Q: The target is the accessory Sec system protein Asp3 from Lactobacillus: MLYFGKERILTSSDGSGMKWNLLDGTADFRDAIHPYDSPIETNVKSPYGNRCFHGEKAWNYMAFPVKLIEGKTYCFSLSIRFANTAHYDMRGYDGDEVQFIKPHLFTDLSKVPVNEWLRPYAIFKAKKTTTYNMAISPADSIKADYGDYMLVEGDIPAEWNYSLKDFRKLVGGVNSPFIYRYSPELEVA

The starting design is a 63-residue minibinder: MEDLLIISAGIVKVDGIKAKIFAVLDSKTKEIYIVVHGADPNNPKVKKALEKLKEELEELVKQ

The two are predicted to dock like this:
Amino acid sequence: MLYFGKERILTSSDGSGMKWNLLDGTADFRDAIHPYDSPIETNVKSPYGNRCFHGEKAWNYMAFPVKLIEGKTYCFSLSIRFANTAHYDMRGYDGDEVQFIKPHLFTDLSKVPVNEWLRPYAIFKAKKTTTYNMAISPADSIKADYGDYMLVEGDIPAEWNYSLKDFRKLVGGVNSPFIYRYSPELEVA
Amino acid sequence: MEDLLIISAGIVKVDGIKAKIFAVLDSKTKEIYIVVHGADPNNPKVKKALEKLKEELEELVKQ
């Protein structure tokens, strides 16, 4: 039988940062949609140890399809590291599917620190039950690494995590060196 | 109720990475999965955190 175990220094002090991600495939962009050219990916690791894409060109974005439920509030967060600055903001826009409560990831890109990982978030409400493409659109004038996309229900940003679907695939693997399964009953035998 | 419940979680910084260490209960099978993401489970900091988590889980399964 397979045995899995892990160790942590401590539980999260508030526990509230540990939720399942509503977005699938965010560790490696496995389930992301690439609507135009293949996105630029780097060997750079995110703050959570995930793959990043490097955005330098408009229309080269990664989208994560997700089902939204009418009337529910969602919080989207990501890790981003800028290589330069720009003279505009970065925000979500209202549309047929969503209405933003907190639209700005950044209000002024001329003031962002460069070469420093940041963790912005946005909050929006679903206007209808639909599949929504969660994405950040890069631009020609801004160069950045993007990773650790996280979407939860509610208005509080969460620490990055796997989705339930991704977690089920992860623990279904028999040869994963980073997954431990603990069962006290197996120690008796 | 969800089938997979996060029952304990922590972050260990290893080589500049926020490595996640967490325990997930499968409510159907009553098995506990312990997951390390972003670091080698044999790293000394991670092993220390895993030993503490195992102690916590052993107390929990007593009752």
């Amino acid at each position: 039988m397979l045995y899995f175990g892990k160790e942590r220094i401590l539980t999260s002090s508030d526990g509230s940062g540990m939720k399942w991600n509503l977005l699938d495939g965010t560790a490696d962009f496995r389930d992301a949609i690439h609507p135009y050219d293949s996105p630029i990916e780097t060997n750079v690791k995110s703050p959570y140890g995930n793959r990043c894409f490097h955005g330098e060109k408009a229309w080269n974005y990664m989208a994560f399809p997700v089902k939204l439920i009418e009337g529910k509030t969602y919080c989207f967060s990501l890790s981003i590291r800028f290589a330069n600055t720009a003279h505009y903001d970065m925000r979500g826009y209202d549309g047929d599917e969503v209405q933003f409560i907190k639209p700005h990831l950044f209000t002024d890109l001329s003031k962002v620190p460069v070469n420093e990982w940041l963790r912005p978030y946005a909050i929006f409400k679903a206007k209808k039950t639909t599949t929504y493409n969660m994405a950040i659109s890069p631009a020609d004038s801004i160069k950045a690494d993007y990773g650790d996309y996280m979407l939860v229900e509610g208005d509080i940003p969460a620490e990055w995590n796997y989705s339930l679907k991704d977690f089920r695939k992860l623990v279904g693997g028999v040869n994963s060196p980073f997954i431990y399964r603990y069962s006290p009953e197996l120690e008796v035998a | 109720m969800e089938d997979l419940l996060i029952i304990s979680a922590g972050i260990v910084k290893v080589d500049g990475i926020k490595a996640k260490i967490f325990a997930v209960l499968d409510s159907k099978t009553k098995e506990i999965y312990i997951v390390v993401h972003g670091a080698d489970p044999n790293n000394p900091k991670v092993k220390k955190a895993l030993e503490k988590l195992k102690e916590e889980l052993e107390e929990l399964v007593k009752q």

Where does it sit?

A: Its third strand pairs with the target's backbone at Phe178, Tyr180 and Tyr182. Side chains from its sheet cover target Met18, Trp20, Tyr162 and Phe167 and reach the loop around Tyr48. All structures and outcomes here are computed, with no experimental confirmation. Each round is compared with the parent, the best design so far.

Q: Would His37 to Met with Lys47 to Thr make the binder hold more firmly?

A: His37 hydrogen-bonds to target Asn50, Tyr162 and the Tyr48 backbone, and rests against Trp160. Lys47 has no lasting contact. The predicted hold is less firm. Met37 keeps only packing against target Tyr162, Thr47 makes no contact, and the binder shifts. Losing histidine's hydrogen bonds is a plausible cause, though the mutations are not separated.

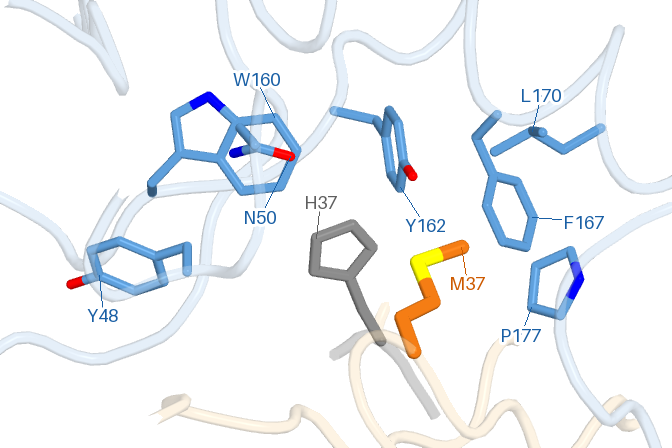
His37 to Met near target Tyr48, Asn50 and Tyr162, with the old side chain gray, the new one orange and target residues blue. Only one of the repeated predictions is pictured each time, with dashes for its possible hydrogen bonds; a bond that most other predictions lack is treated as absent in the text.

Q: Is Val61 to Ala favourable?

A: Val61, in the helix, has no steady target contact. The mutation is predicted to be neutral. Alanine is no more engaged, which probably explains this, although the binder shifts and its Ile34 leaves target Tyr182.

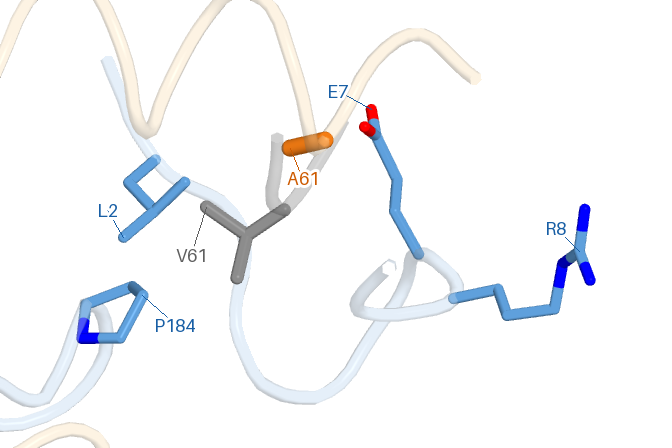
Val61 to Ala, with target Leu2, Glu7 and Pro184.

Q: Does Glu51 to Ala with Glu58 to Asp push affinity up or down?

A: Neither helix glutamate engages the target. Predicted affinity goes up, and this becomes the parent. The binder shifts, Ala51 grazes target Val188, and Asp58 packs and hydrogen-bonds with target Tyr182. Binder Lys54 now reaches target Tyr182 and Pro184. Shorter side chains may let the helix settle closer, but neither mutation can take sole credit.

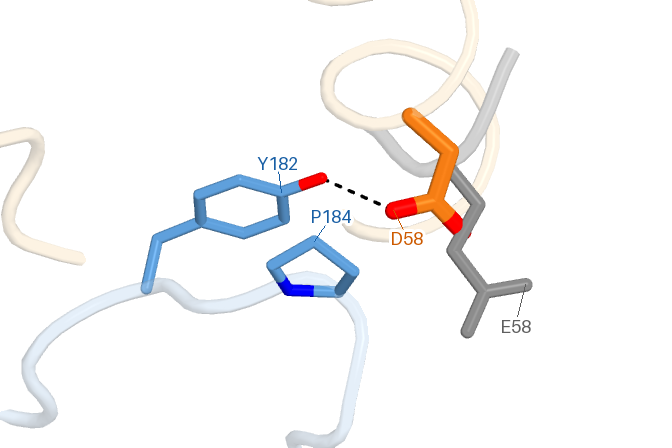
Glu58 to Asp beside target Tyr182 and Pro184.

Q: Would Val12 to Ile tighten the hold?

A: Val12, on the first strand, has no regular target partner. The modelled hold is about as firm as before. Isoleucine's extra carbon apparently finds nothing to touch.

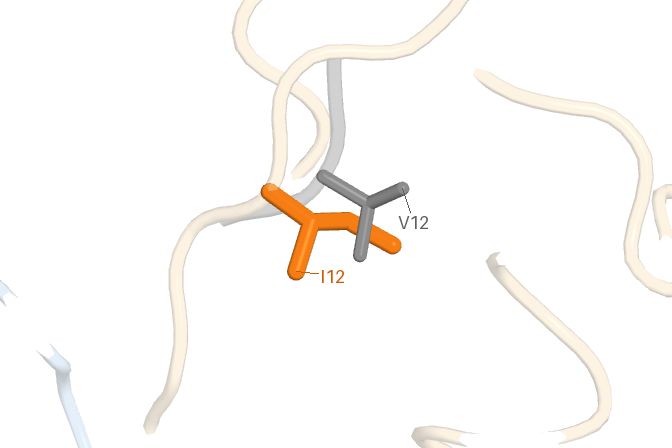
Val12 to Ile, with no target residue near enough to draw.

Q: Is Gly10 to Ser a favourable change?

A: Gly10, on the same strand, also lacks a partner. The prediction is neutral. Serine adds no contact, and binder Lys20 parts from target Tyr48 at little apparent cost.

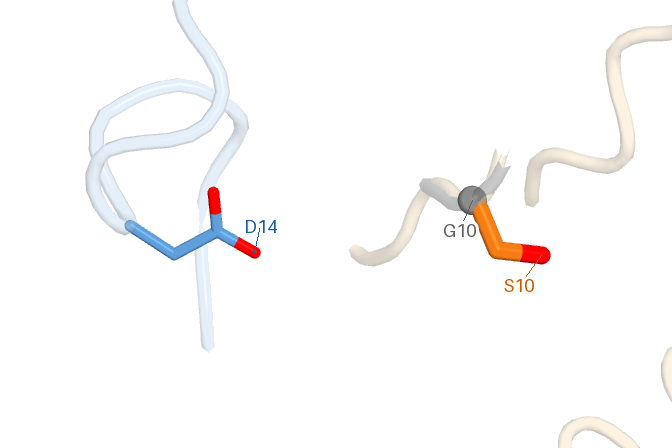
Gly10 to Ser, with target Asp14.

Q: Which way does Ala19 to Ser with Ala51 to Glu move affinity?

A: Ala19, on the second strand, is out of contact, while Ala51 grazes target Val188. Computed affinity goes down. The replacements touch no more than the alanines, and binder Tyr33 loses target Phe167. These contacts do not clearly explain the drop.

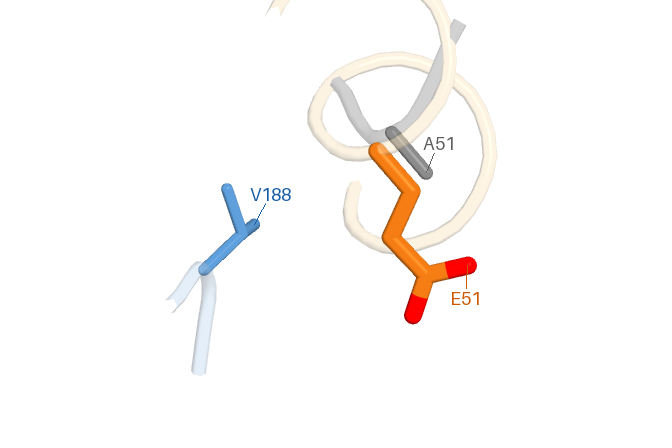
Ala51 to Glu near target Val188.

Q: Would Val36 to Phe with His37 to Ile give a firmer grip?

A: Val36 pairs with the backbone of target Phe178, and His37 has its hydrogen-bond network. The predicted grip is about the same. Phe36 keeps the pairing and adds packing against target Phe178 and Tyr180. Ile37 trades the hydrogen bonds for nonpolar contact with target Tyr162 and Phe167. The added packing may offset the loss.

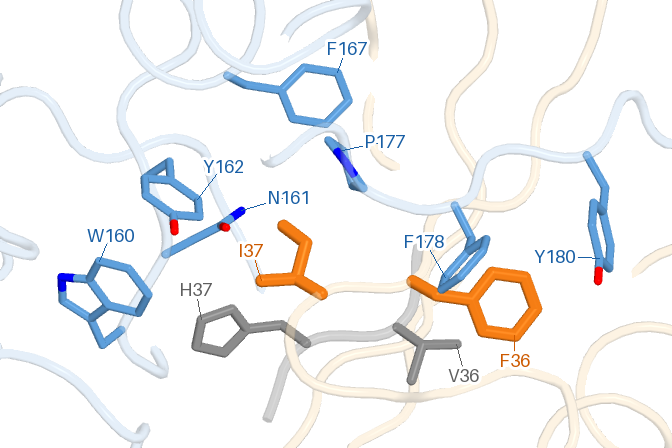
Val36 to Phe and His37 to Ile among target Tyr162, Phe167, Phe178 and Tyr180.

Q: Does Phe22 to Met favour binding?

A: In this parent, Phe22 on the second strand leans on target Met18. The mutation is predicted to be favourable and is carried forward. Met22 lies against target Trp20, Asn161 and Phe167, suggesting that a flexible chain fits here better than a rigid ring.

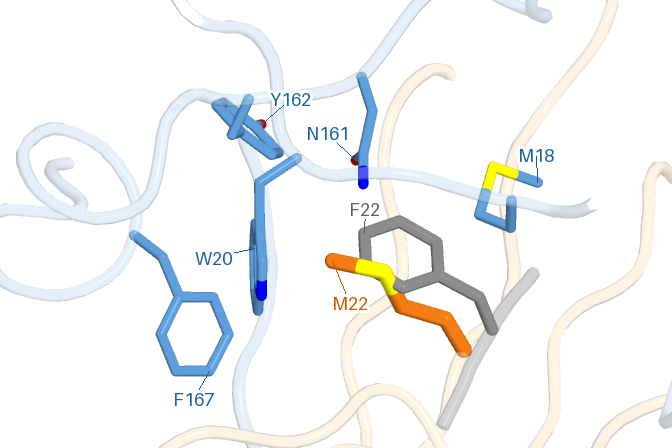
Phe22 to Met among target Met18, Trp20, Asn161 and Phe167.

Q: Does Met22 to Tyr with His37 to Ile raise or lower affinity?

A: Met22 has the contacts just described, and His37 retains its network. Predicted affinity falls sharply. Tyr22 hydrogen-bonds to target Asn161 but loses Trp20, while Ile37 again offers only nonpolar contact. A ring returning to position 22 may compound the loss of histidine's bonds, with no Phe36 to compensate.

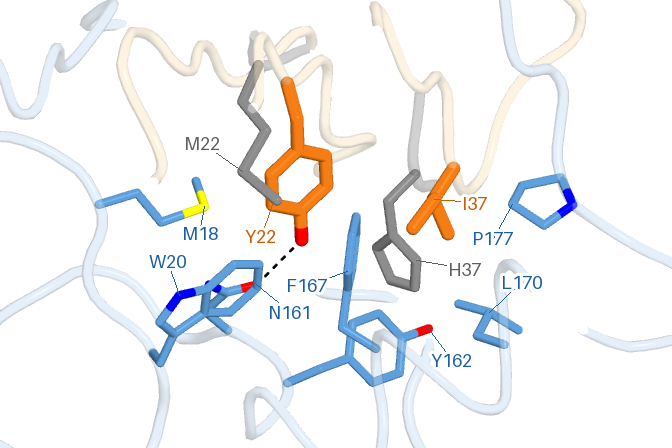
Met22 to Tyr and His37 to Ile, with target Trp20, Asn161, Tyr162 and Phe167.

Q: Would the binder hold more firmly with Val24 to Arg and Leu53 to Arg?

A: Val24, in the sheet, sits against target Trp20 and Phe167, and Leu53, in the helix, against target Phe4. The predicted hold is far weaker. The binder cannot be placed reliably, so its new contacts are unknown. Long, charged side chains probably suit these aromatic patches poorly, though either mutation could be responsible.

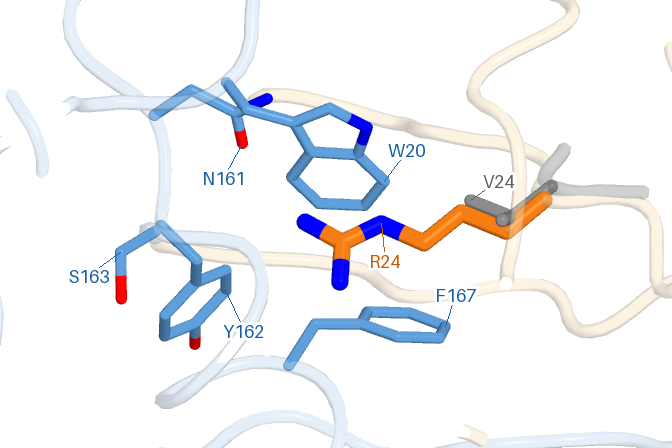
Val24 to Arg, overlaid on the parent's pose, near target Trp20 and Phe167.

Q: Is Ala49 to Gly with Asp58 to Glu favourable?

A: In the helix, Ala49 touches target Phe4 and Asp58 bonds to target Tyr182. The pair is neutral in the prediction. Both replacements only skim those partners, and binder Lys54 loses contacts too. Why this costs so little is unclear, but it cautions against crediting Asp58 alone for the earlier gain.

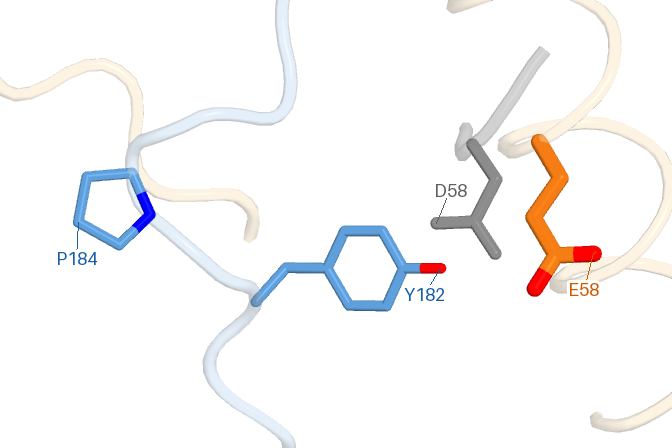
Asp58 to Glu beside target Tyr182 and Pro184.

Q: Where does Gly38 to Gln with Leu53 to Phe send affinity?

A: Gly38, in a loop, brushes target Tyr48, and Leu53 meets target Phe4. Expected affinity goes down. Gln38 reaches target Gly49, but Phe53 loses Phe4, and some sheet contacts disappear. The ring may fit poorly, or the loop may need glycine's flexibility.

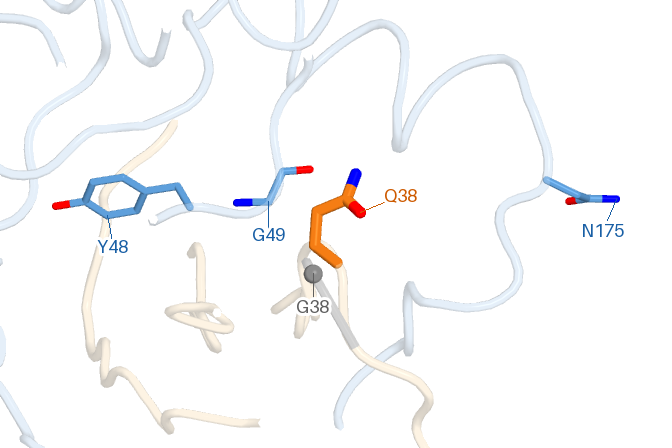
Gly38 to Gln near target Tyr48, Gly49 and Asn175.

Q: Would Val12 to Met with Ile32 to Val strengthen the hold?

A: Val12 is unengaged, while Ile32 meets target Tyr182 through both backbone and side chain. The modelled hold stays about the same. Met12 finds no partner and Val32 keeps both interactions, so the smaller branched residue seems sufficient.

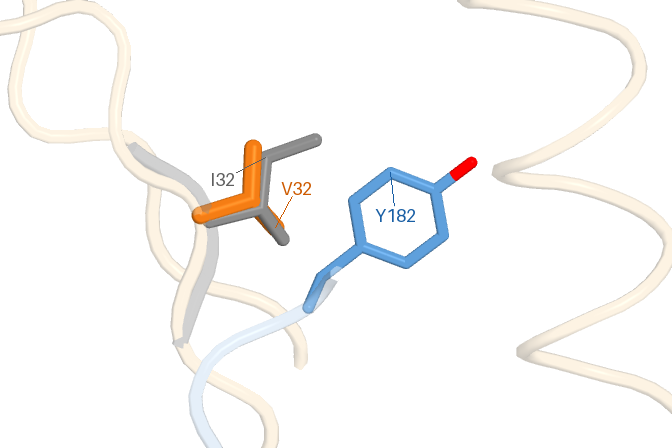
Ile32 to Val beside target Tyr182.

Q: Is Lys47 to Trp favourable for binding?

A: Lys47, in the helix, only brushes target Val188. The predicted effect is neither favourable nor harmful. Trp47 covers target Val188 and Ala189 and bonds to the latter's backbone. However, binder Leu50 and Tyr33 lose packing, which may cancel the gain.

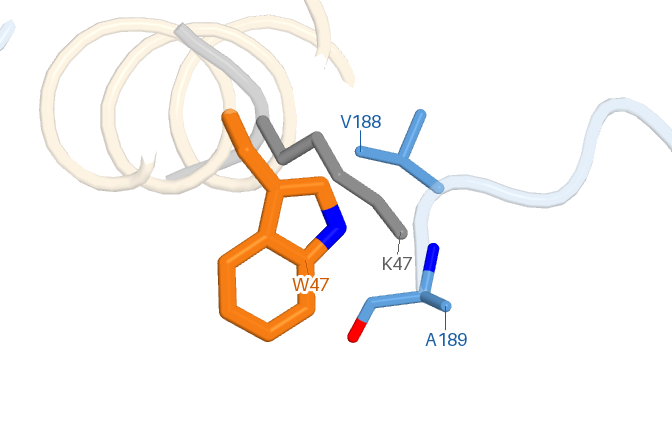
Lys47 to Trp beside target Val188 and Ala189.

Q: Does Lys47 to Arg with Leu53 to Ala move affinity up or down?

A: The old residues lie by target Val188 and Phe4, respectively. Predicted affinity moves in neither direction. Arg47 bonds to the backbone of target Val188, and Ala53 still touches target Phe4, so a small nonpolar residue seems tolerable in this pair.

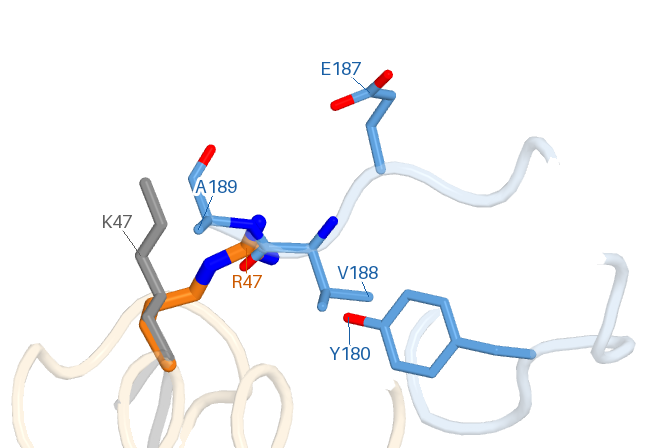
Lys47 to Arg, with target Tyr180, Glu187 and Val188.

Q: Would Val12 to Ile with Val35 to Leu hold the target more firmly?

A: Val12 remains unengaged, and Val35, on the third strand, contacts target Phe167 and Ile179. The predicted hold is firmer, and both mutations are kept. Leu35 retains those partners and adds target Tyr162, while Ile12 just grazes target Gly5 and Glu7. Leucine's longer reach is the likelier cause, since Ile12 alone is neutral in an earlier parent.

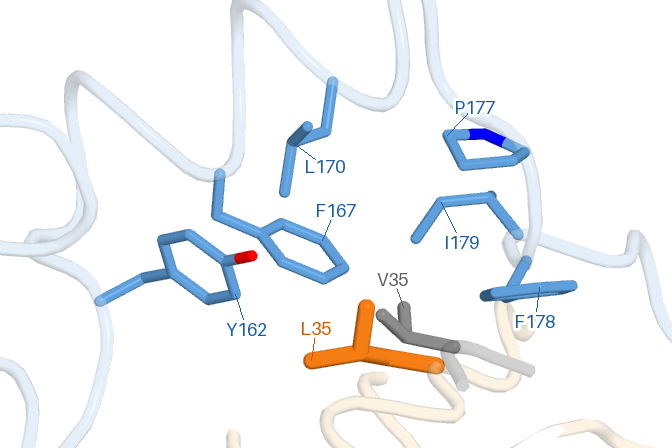
Val35 to Leu among target Tyr162, Phe167 and Ile179.

Q: Which design is best overall?

A: The one combining Val12 to Ile, Phe22 to Met, Val35 to Leu, Glu51 to Ala and Glu58 to Asp. Its interface is confidently modelled, and it is predicted to bind far better than the start.

Its sequence is: MEDLLIISAGIIKVDGIKAKIMAVLDSKTKEIYILVHGADPNNPKVKKALAKLKEELDELVKQ

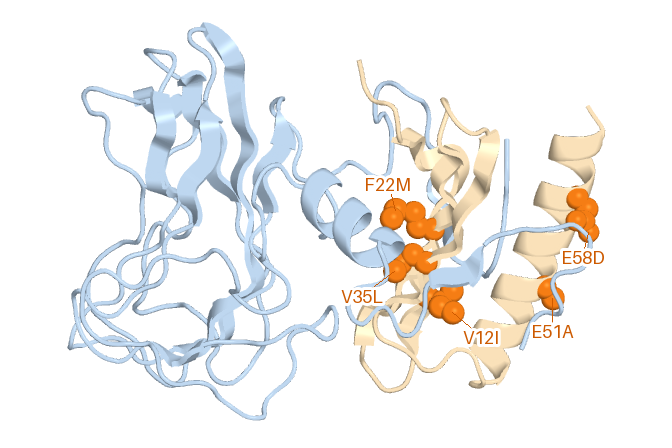
The final complex, with the target pale blue, the binder pale orange and side chains that differ from the start as orange spheres.

Q: What does this target want from a binder?

A: The predictions favour a strand pairing with the target's backbone through binder positions 32, 34 and 36, alongside nonpolar side chains. Binder Leu4, Met22, Val24 and Leu35 cover the aromatic patch of target Trp20, Tyr162 and Phe167, with methionine preferred to phenylalanine at 22. Binder His37 supplies hydrogen bonds, while Lys18 and Glu31 form salt bridges with target Glu159 and Arg181. The helix, carrying Ala51 and Asp58, lies along target Phe4, Tyr182 and Val188.

The cautions come from paired mutations, so they are less certain. The predictions argue against arginine at binder positions 24 and 53, Gln38 with Phe53, Ser19 with Glu51, and removing His37 without compensating packing. Extra contacts from position 47 bring no predicted gain.